# Mutating a minibinder against aldose 1-epimerase

The target is a bacterial aldose 1-epimerase.

Target sequence: MVKSRTFGRLPDGTEVQAHTLANPAMELEVITYGGIVTRLLVPDRSGRREDVVLGFNQLEPYLAGHPYFGCITGRVAGRITAGVFELEGHRFALAVNNGPNHLHGGWAGLDKKNWRAEVPADSEVPELRLQLTSPDGEEGYPGTLRVEVIYRLLPPATWEIDYRATTDRPTLVNLTQHAYFHLGGEGSGTVENHRLEIHADNFMPTDGDLTLLGVPESVDGKPDDVRVSRRLGDILPSLLHQHGNLYATRPATGLRRVAKLSEPESGRNMEVWTDEPAIQFYAGSFLDGSLTGKSGHPYRRHAGLCLECQRYPMPGGPEGFGSPLVLPGGGYRQKTQYRFSAD

Starting binder sequence: MKKSFKKKIEKFLEKVDKLSDGQDKDLVEYVKITLAYQMLQKEKIENEDSDEEIEEELEELAEKLKEFMRKYPDGYDYKFNYLMRKFLKYL

Modelled complex:
């Protein structure tokens, strides 16, 4: 079942729609601005549904600026060093919107577009199709990019995201969902009581300026090692890269589980299944209490965390992290699932 | 670096100052440094030529950008992005 309503209007008068996907277990609200997930209701061990994502109840805060709550992020999620890359002997300059680097598609990335939405009449599960065209040269990226992102609710309690894109020229594409999760409930405190497991032997370190260093490191012997379930409160103070880690997930063909997040008080679990080669973990260390969320509580440090399935954001990256290079005729595809359960 | 292009940057940054009355002064400075960096980098790439003065200025501005990013983490970045989008309309 999908229900739709007006969420608000952009300054130019364009309407932003909200679409609520629901099945017997869960509910997902998506707005056409940024393809943003504004609400995700998931049952605890007692069957009580609570909202497990950070966000806002109205359009205006999303327009005023926020740290990518619930967004589809692109063309390239992550940082491109110095905002410069080369394809076929041509250099391209992108916005340097994050210190000396390009972040998350620039000044007006896909997270700031009003996507065209379609609700298929004949879908067997609740489904929302979001589409846009990013013209050649937008934010400095070459090629006209046609993008489709499909949100589905699969039984019993799976949020599936299917990403597709095609281009008329060689370009870069690295799409992700930038939701901030708190499995105990949005606005209920820090994520320190969560347990995290990521199936990755290596990560990509950054320098002090968050620039990717380009040489992977083993997690072995480091506080960043979450190959087995770890309580976040026990590791967050010691993490080498408090701004987050880009992990190389273990190789596999097709969709597989790469991470698990659990919250013992509520009993909620979230498994991350993807066919992507990498996952970005971010523990909300930069949330500073300046933004007040849906429950009326300020979002302070560690109020939510991100698990963003993706590729390396630059061509020519190390083995195991994938490449954002997309050629005409080849296309881009990603499937990621957030699978919920309760103990 | 050409004298006329340096003047173009200086005049634009003066306009940013005029339009930024009432804003956080550190945030405005970060915006100004970023705009200068982007204007110089675009000039460097479009000329396909290495100008020693442009390279030196880019290095100086990059160090300032790094300093701001260390001082003002991602939460500051969404305010920064919002203001940048406003000022880019004047380019």
């Amino acid at each position: 079942m999908v229900k739709s309503r007006t969420f608000g209007r952009l300054p130019d008068g364009t309407e932003v729609q909200a679409h609520t996907l629901a099945n017997p277990a869960m509910e997902l609200e998506v707005i056409t601005y940024g393809g943003i997930v504004t609400r995700l209701l998931v049952p605890d061990r007692s069957g009580r549904r609570e909202d497990v994502v950070l966000g806002f109840n109205q359009l205006e805060p999303y327009l005023a600026g926020h740290p990518y709550f619930g967004c589809i992020t692109g063309r390239v999620a992550g940082r491109i060093t110095a905002g410069v890359f080369e394809l076929e002997g041509h250099r391209f300059a992108l916005a340097v919107n994050n210190g000396p680097n390009h972040l998350h598609g620039g000044w007006a990335g896909l997270d700031k577009k009003n996507w065209r939405a379609e609700v298929p009449a004949d879908s067997e599960v609740p489904e929302l199709r979001l589409q846009l065209t990013s013209p050649d040269g937008e934010e400095g990226y070459p090629g006209t990019l046609r993008v489709e992102v499909i949100y589905r609710l699969l039984p019993p309690a799976t949020w599936e995201i299917d990403y597709r894109a095609t281009t008329d020229r060689p370009t870069l594409v690295n799409l992700t969902q930038h939701a901030y999760f708190h499995l105990g409930g949005e606005g209920s405190g820090t994520v320190e009581n969560h347990r995290l497991e990521i199936h990755a032997d290596n990560f990509m370190p950054t320098d002090g300026d968050l620039t990717l260093l380009g040489v992977p490191e083993s997690v072995d012997g480091k506080p960043d090692d979450v190959r087995v379930s770890r309580r976040l409160g026990d590791i967050l103070p010691s993490l080498l890269h408090q701004h987050g880690n880009l992990y190389a997930t273990r190789p596999a063909t097709g969709l597989r589980r790469v991470a698990k997040l659990s919250e013992p008080e509520s009993g909620r679990n979230m498994e991350v299944w993807t066919d992507e080669p990498a996952i970005q973990f971010y523990a909300g260390s930069f949330l500073d209490g300046s933004l007040t969320g849906k429950s009326g509580h300020p979002y302070r440090r560690h109020a939510g965390l991100c698990l963003e399935c993706q590729r390396y954001p630059m061509p020519g990256g190390p083995e195991g992290f994938g490449s954002p290079l997309v050629l005409p005729g080849g296309g881009y595809r990603q499937k990621t699932q957030y699978r919920f359960s309760a103990d | 670096m050409k004298k006329s292009f340096k003047k173009k940057i200086e005049k634009f940054l003066e306009k940013v100052d005029k339009l930024s009355d009432g804003q956080d002064k550190d945030l405005v400075e970060y915006v100004k440094i970023t705009l200068a960096y982007q204007m110089l980098q675009k000039e460097k790439i479009e000329n396909e030529d290495s100008d020693e003065e442009i390279e030196e200025e880019l290095e100086e501005l990059a160090e300032k950008l790094k300093e701001f990013m260390r001082k003002y983490p991602d939460g500051y970045d969404y305010k920064f992005n919002y203001l940048m989008r406003k000022f880019l309309k004047y380019l």

Every structure and outcome here is a computed prediction, with no laboratory measurement behind it.

## 1. P73E and Y82L

The binder's loop residue Pro73 rested against target Phe286, while Tyr82 in helix 4 had no steady contact. This variant was predicted to bind about as well as the starting design, which was retained. Glu73 only grazed Phe286, and Leu82 reached target Ala64, so a small loss and a small gain may have cancelled.

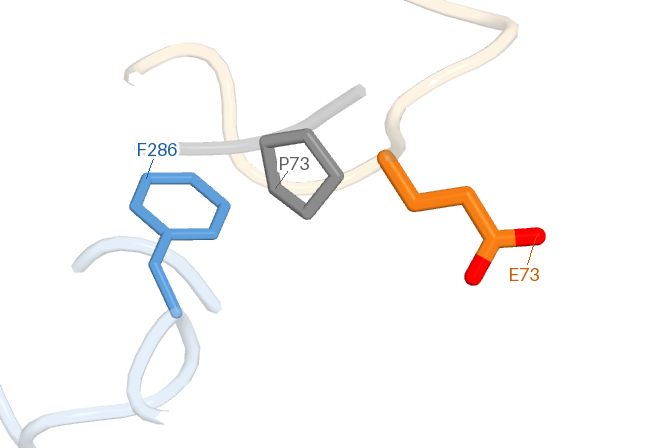
P73E beside target Phe286, with the old side chain gray, the new one orange and target residues blue, as in all close-ups. Here and below, any dashes link polar atoms that lie close in one sampled model; only those that persist from model to model count as bonds in the text.

## 2. R70Q and L88F

Binder Arg70 in helix 3 formed a salt bridge with target Asp209, and Leu88 in helix 4 lay against target Trp107. The pair weakened predicted affinity and was dropped. Neutral Gln70 found no lasting partner, while Phe88 touched target Ala95 and Trp107. Losing the charge pair is a plausible cause, but neither mutation was tested alone.

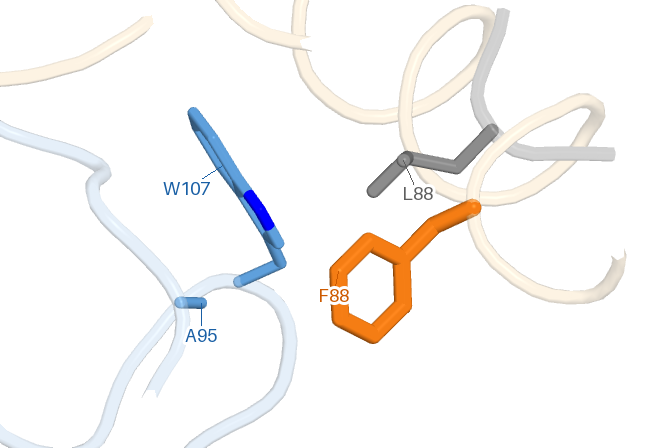
L88F with target Ala95 and Trp107.

## 3. Y37R

Tyr37, in the binder's helix 2, packed against target Val96. With arginine there, binding was expected to be poorer, so tyrosine stayed. Arg37 still reached Val96, but a hydrogen bond and salt bridges elsewhere disappeared. A flexible, charged side chain probably covers this nonpolar spot less well than an aromatic ring.

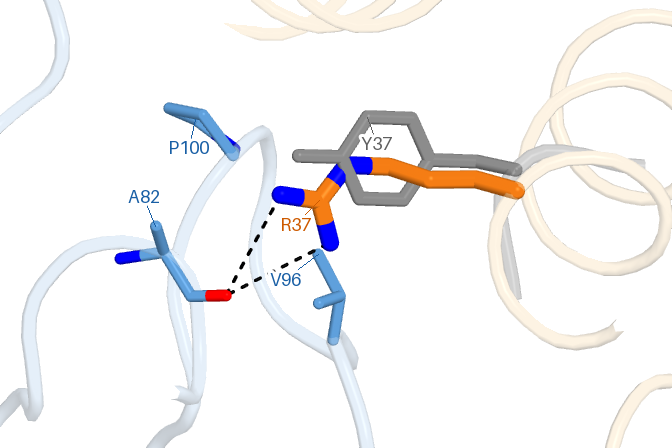
Y37R with target Ala82, Val96 and Pro100.

## 4. Q41M and R85H

Binder Gln41 in helix 2 hydrogen-bonded to the backbone of target Ala82 and touched Val84. Arg85 in helix 4 lay against target Trp107 and Lys112. This variant was predicted to bind far worse and was discarded. It could not be placed reliably on the target. Methionine cannot replace glutamine's hydrogen bond, but either mutation could have been responsible.

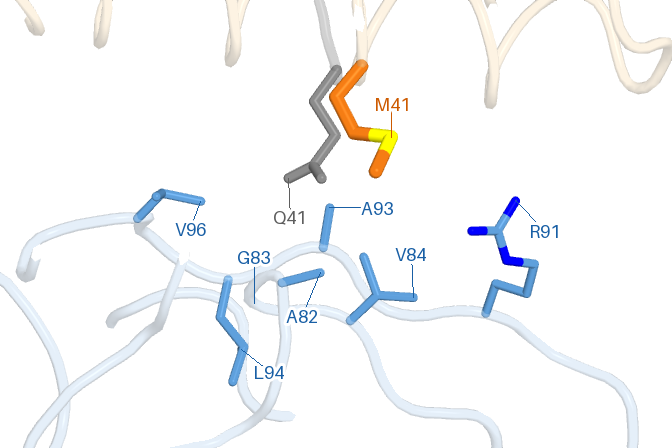
Q41M amid target residues including Ala82, Val84 and Ala93.

## 5. L65V and R85K

Binder Leu65 in helix 3 covered target Gly99 and Pro100, and Arg85 sat against Trp107 and Lys112. These mutations sharply reduced predicted affinity and were set aside. No trustworthy binding pose emerged. Valine is shorter than leucine and less suited to helices, which might matter, though its effect could not be separated from that of R85K.

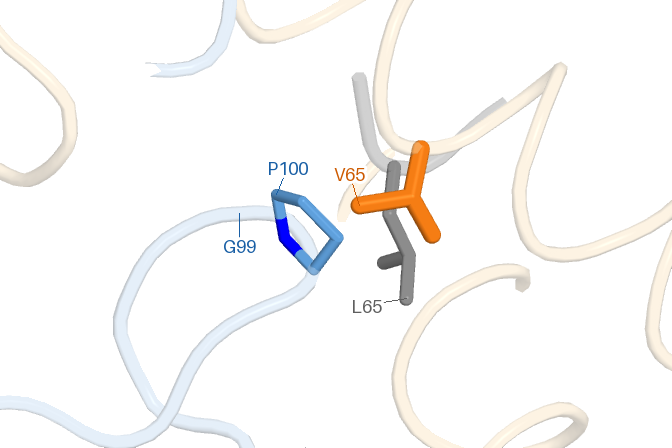
L65V with target Gly99 and Pro100.

## 6. D74N

The binder's loop residue Asp74 formed a salt bridge with target Arg79 and touched Phe286. With asparagine there, binding was expected to be better, and this became the best design so far. Asn74 gave up the salt bridge but stayed against Phe286 and hydrogen-bonded to its backbone. An amide can donate hydrogen bonds, unlike a carboxylate, and removing the negative charge may also have eased repulsion from nearby target Asp288.

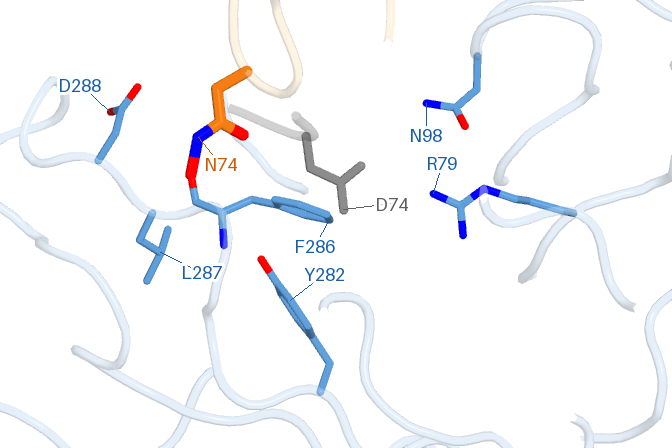
D74N among target residues including Arg79, Phe286 and Asp288.

## 7. Y78K

In the D74N design, Tyr78 in helix 4 leaned on target Ala64. The lysine variant was predicted to bind better and was carried forward. Lys78 hardly touched Ala64, so its own contacts do not explain the gain. The binder may have settled differently: Tyr37 reached target Pro100 and Gln41 regained a backbone hydrogen bond to Ala82, although Asn74 lost its bond to Phe286.

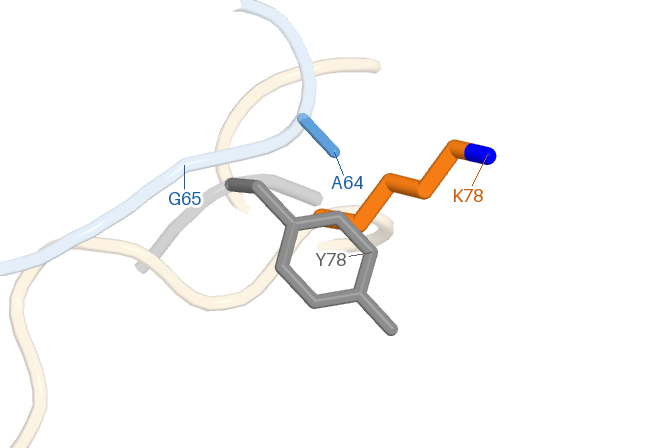
Y78K with target Ala64 and Gly65.

## 8. R85L and L88F

Binder Arg85 now only brushed target Lys112, while Leu88 still packed against Trp107. Together these mutations lowered predicted affinity relative to the best design so far, and were not kept. Both new side chains touched Trp107, and Phe88 also reached Ala95, so added contact did not mean improvement. L88F had now appeared in two poorer variants, suggesting without proving that its ring fits badly.

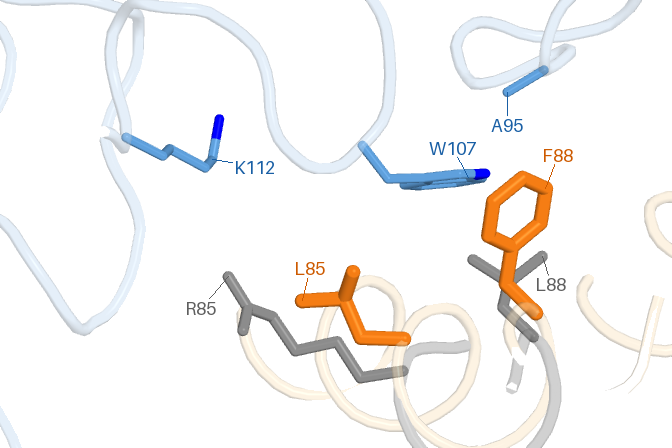
R85L and L88F with target Ala95, Trp107 and Lys112.

## 9. K66N and M69R

In helix 3, binder Lys66 lay against target Pro100 and Asp209, and Met69 against Asn98, Gly99 and Asp209. With both replaced, binding was expected to be far poorer, and the variant was rejected. Its position on the target was uncertain. Shortening Lys66 and removing its charge near Asp209 could have hurt, as could forcing arginine into methionine's place.

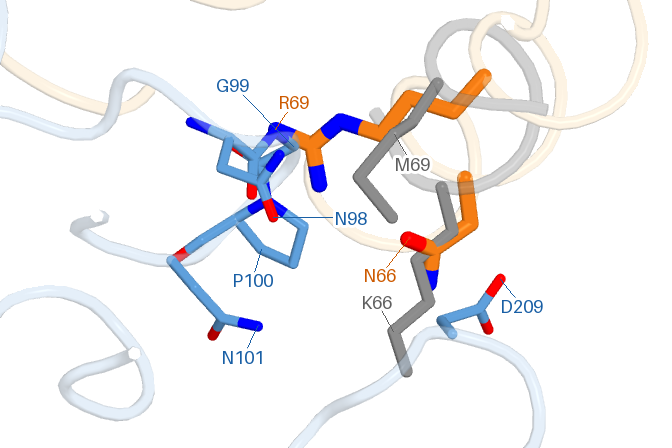
K66N and M69R laid onto the earlier design's pose, near target Asn98, Gly99, Pro100 and Asp209.

## 10. K44W

Binder Lys44 in helix 2 sat close to target Arg91, which is also positive. The tryptophan variant was predicted to bind about the same, so lysine remained. Trp44 removed the like-charge pairing and packed against Val84 and Arg91. The repulsion may have been mild, perhaps screened by water.

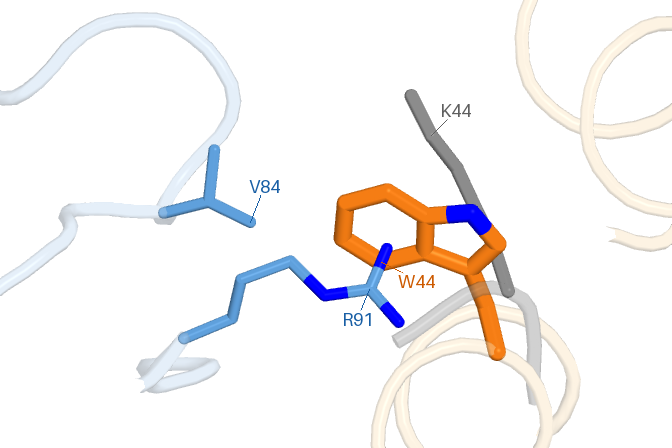
K44W with target Val84 and Arg91.

## 11. R85W

Binder Arg85, in glancing contact with target Lys112, was now mutated alone. Predicted affinity was essentially unchanged, and the mutation was not adopted. Trp85 lay against target Trp107 and Ala108. Arginine therefore seemed dispensable in this design, casting some suspicion on the partner mutations in the earlier position 85 variants.

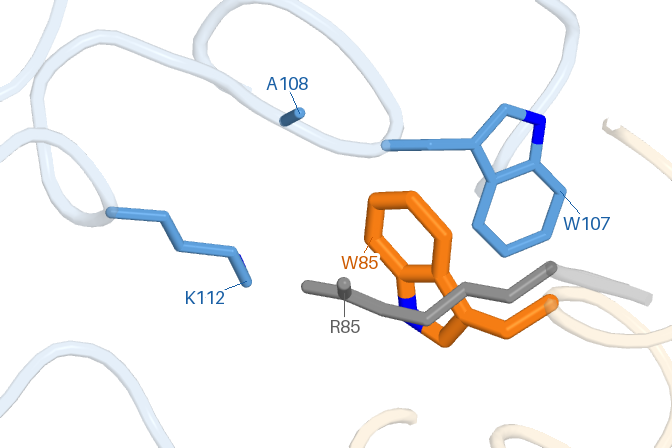
R85W with target Trp107, Ala108 and Lys112.

## 12. Q38N and A62S

Binder Gln38 in helix 2 touched target Ala95 and hydrogen-bonded to the Val96 backbone. Ala62 in helix 3 just grazed target Pro100. With both mutations, binding was expected to be better, making this the best design so far. Asn38 kept the hydrogen bond and packed against Val96, Ser62 still only grazed Pro100, and binder Thr34 gained contact with Trp107. The shorter amide may have let helix 2 sit more snugly, but the credit belongs to the pair.

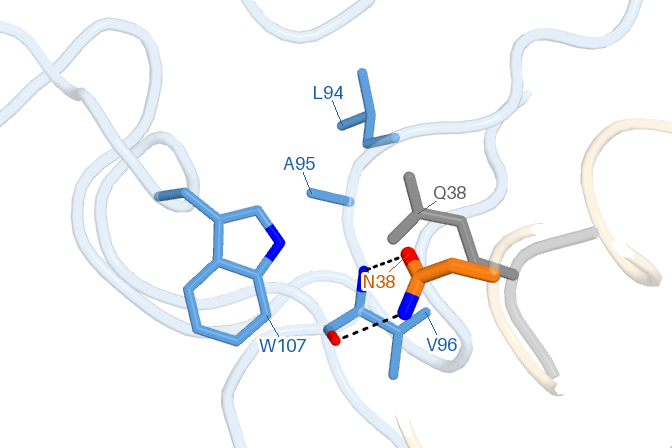
Q38N with target Leu94, Ala95, Val96 and Trp107.

## 13. K44W with Asn38 and Ser62

Binder Lys44, still near target Arg91, was again changed to tryptophan. This variant was predicted to bind much like the best design so far, which stood. Trp44 once more covered Val84 and Arg91, reinforcing the impression that this position contributes little.

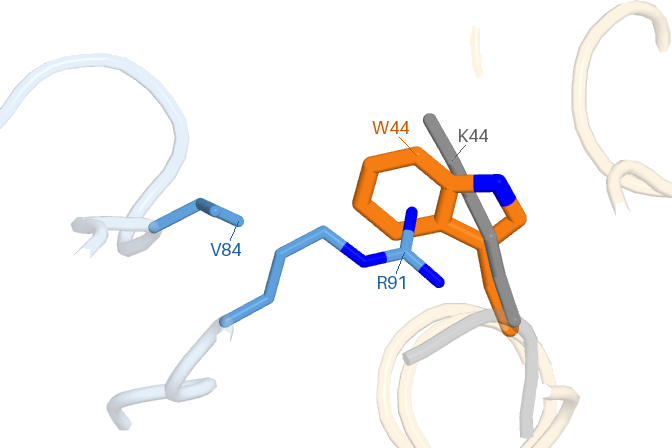
K44W beside target Val84 and Arg91.

## 14. N81G

Binder Asn81 in helix 4 made only faint contact with target Ala64 and Gly65. Glycine left predicted affinity about where it was and was not taken up. Gly81 had no stable target contact, so the asparagine had probably added little.

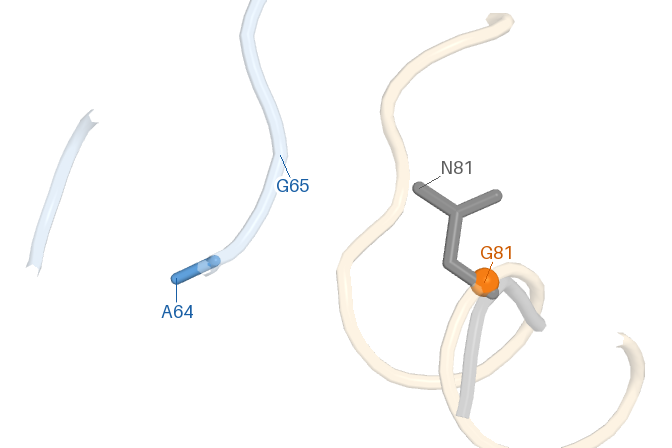
N81G with target Ala64 and Gly65.

## 15. Y76Q

The binder's loop residue Tyr76 packed against target Gly65, His66, Pro67 and Leu291, and hydrogen-bonded to Asp288 and the Phe286 backbone. With glutamine there, binding was expected to be poorer, so tyrosine was kept. Gln76 touched only His66 and Pro67, and binder Asn74 also lost a hydrogen bond to Asp288. Tyrosine probably suits this site because its ring fills space while positioning its hydroxyl for bonding.

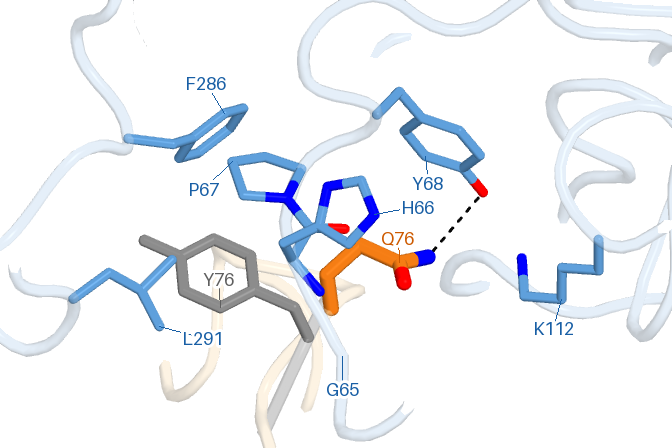
Y76Q among target residues including His66, Pro67, Phe286 and Leu291.

## The resulting design

The best design overall was variant 12, carrying Q38N, A62S, D74N and Y78K. It was predicted to bind far better than the starting design, with a confidently modelled interface.

Final binder sequence: MKKSFKKKIEKFLEKVDKLSDGQDKDLVEYVKITLAYNMLQKEKIENEDSDEEIEEELEELSEKLKEFMRKYPNGYDKKFNYLMRKFLKYL

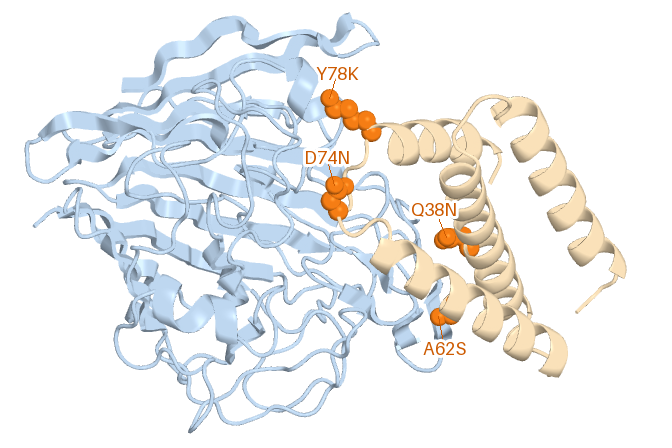
The final complex, with the target pale blue, the binder pale orange and side chains that differ from the start as orange spheres.

## What this target wants

In the binder's loop, the predictions favor tyrosine at 76 and neutral asparagine over aspartate at 74, both hydrogen-bonding to target Asp288. At nearby 78, they prefer lysine to tyrosine, for unclear reasons.

In helix 2, they favor an aromatic ring at 37 against target Val96, and amides at 38 and 41 that bond to the target's backbone. Asn38 was supported only together with Ser62, and Gln41 was never changed alone.

Evidence from paired mutations favors keeping Leu65 and Met69 over target Gly99, positive Lys66 and Arg70 near Asp209, and Leu88 against Trp107. Binder Thr34, Phe80 and Met84 also touched Trp107, and Ile45 covered Val84 and Ala93, but these were untested.

The predictions argue against arginine at 37, glutamine at 76 and, less certainly, phenylalanine at 88 or disturbing the contacts of helix 3. Tryptophan at 44 or 85 added contact without a predicted benefit.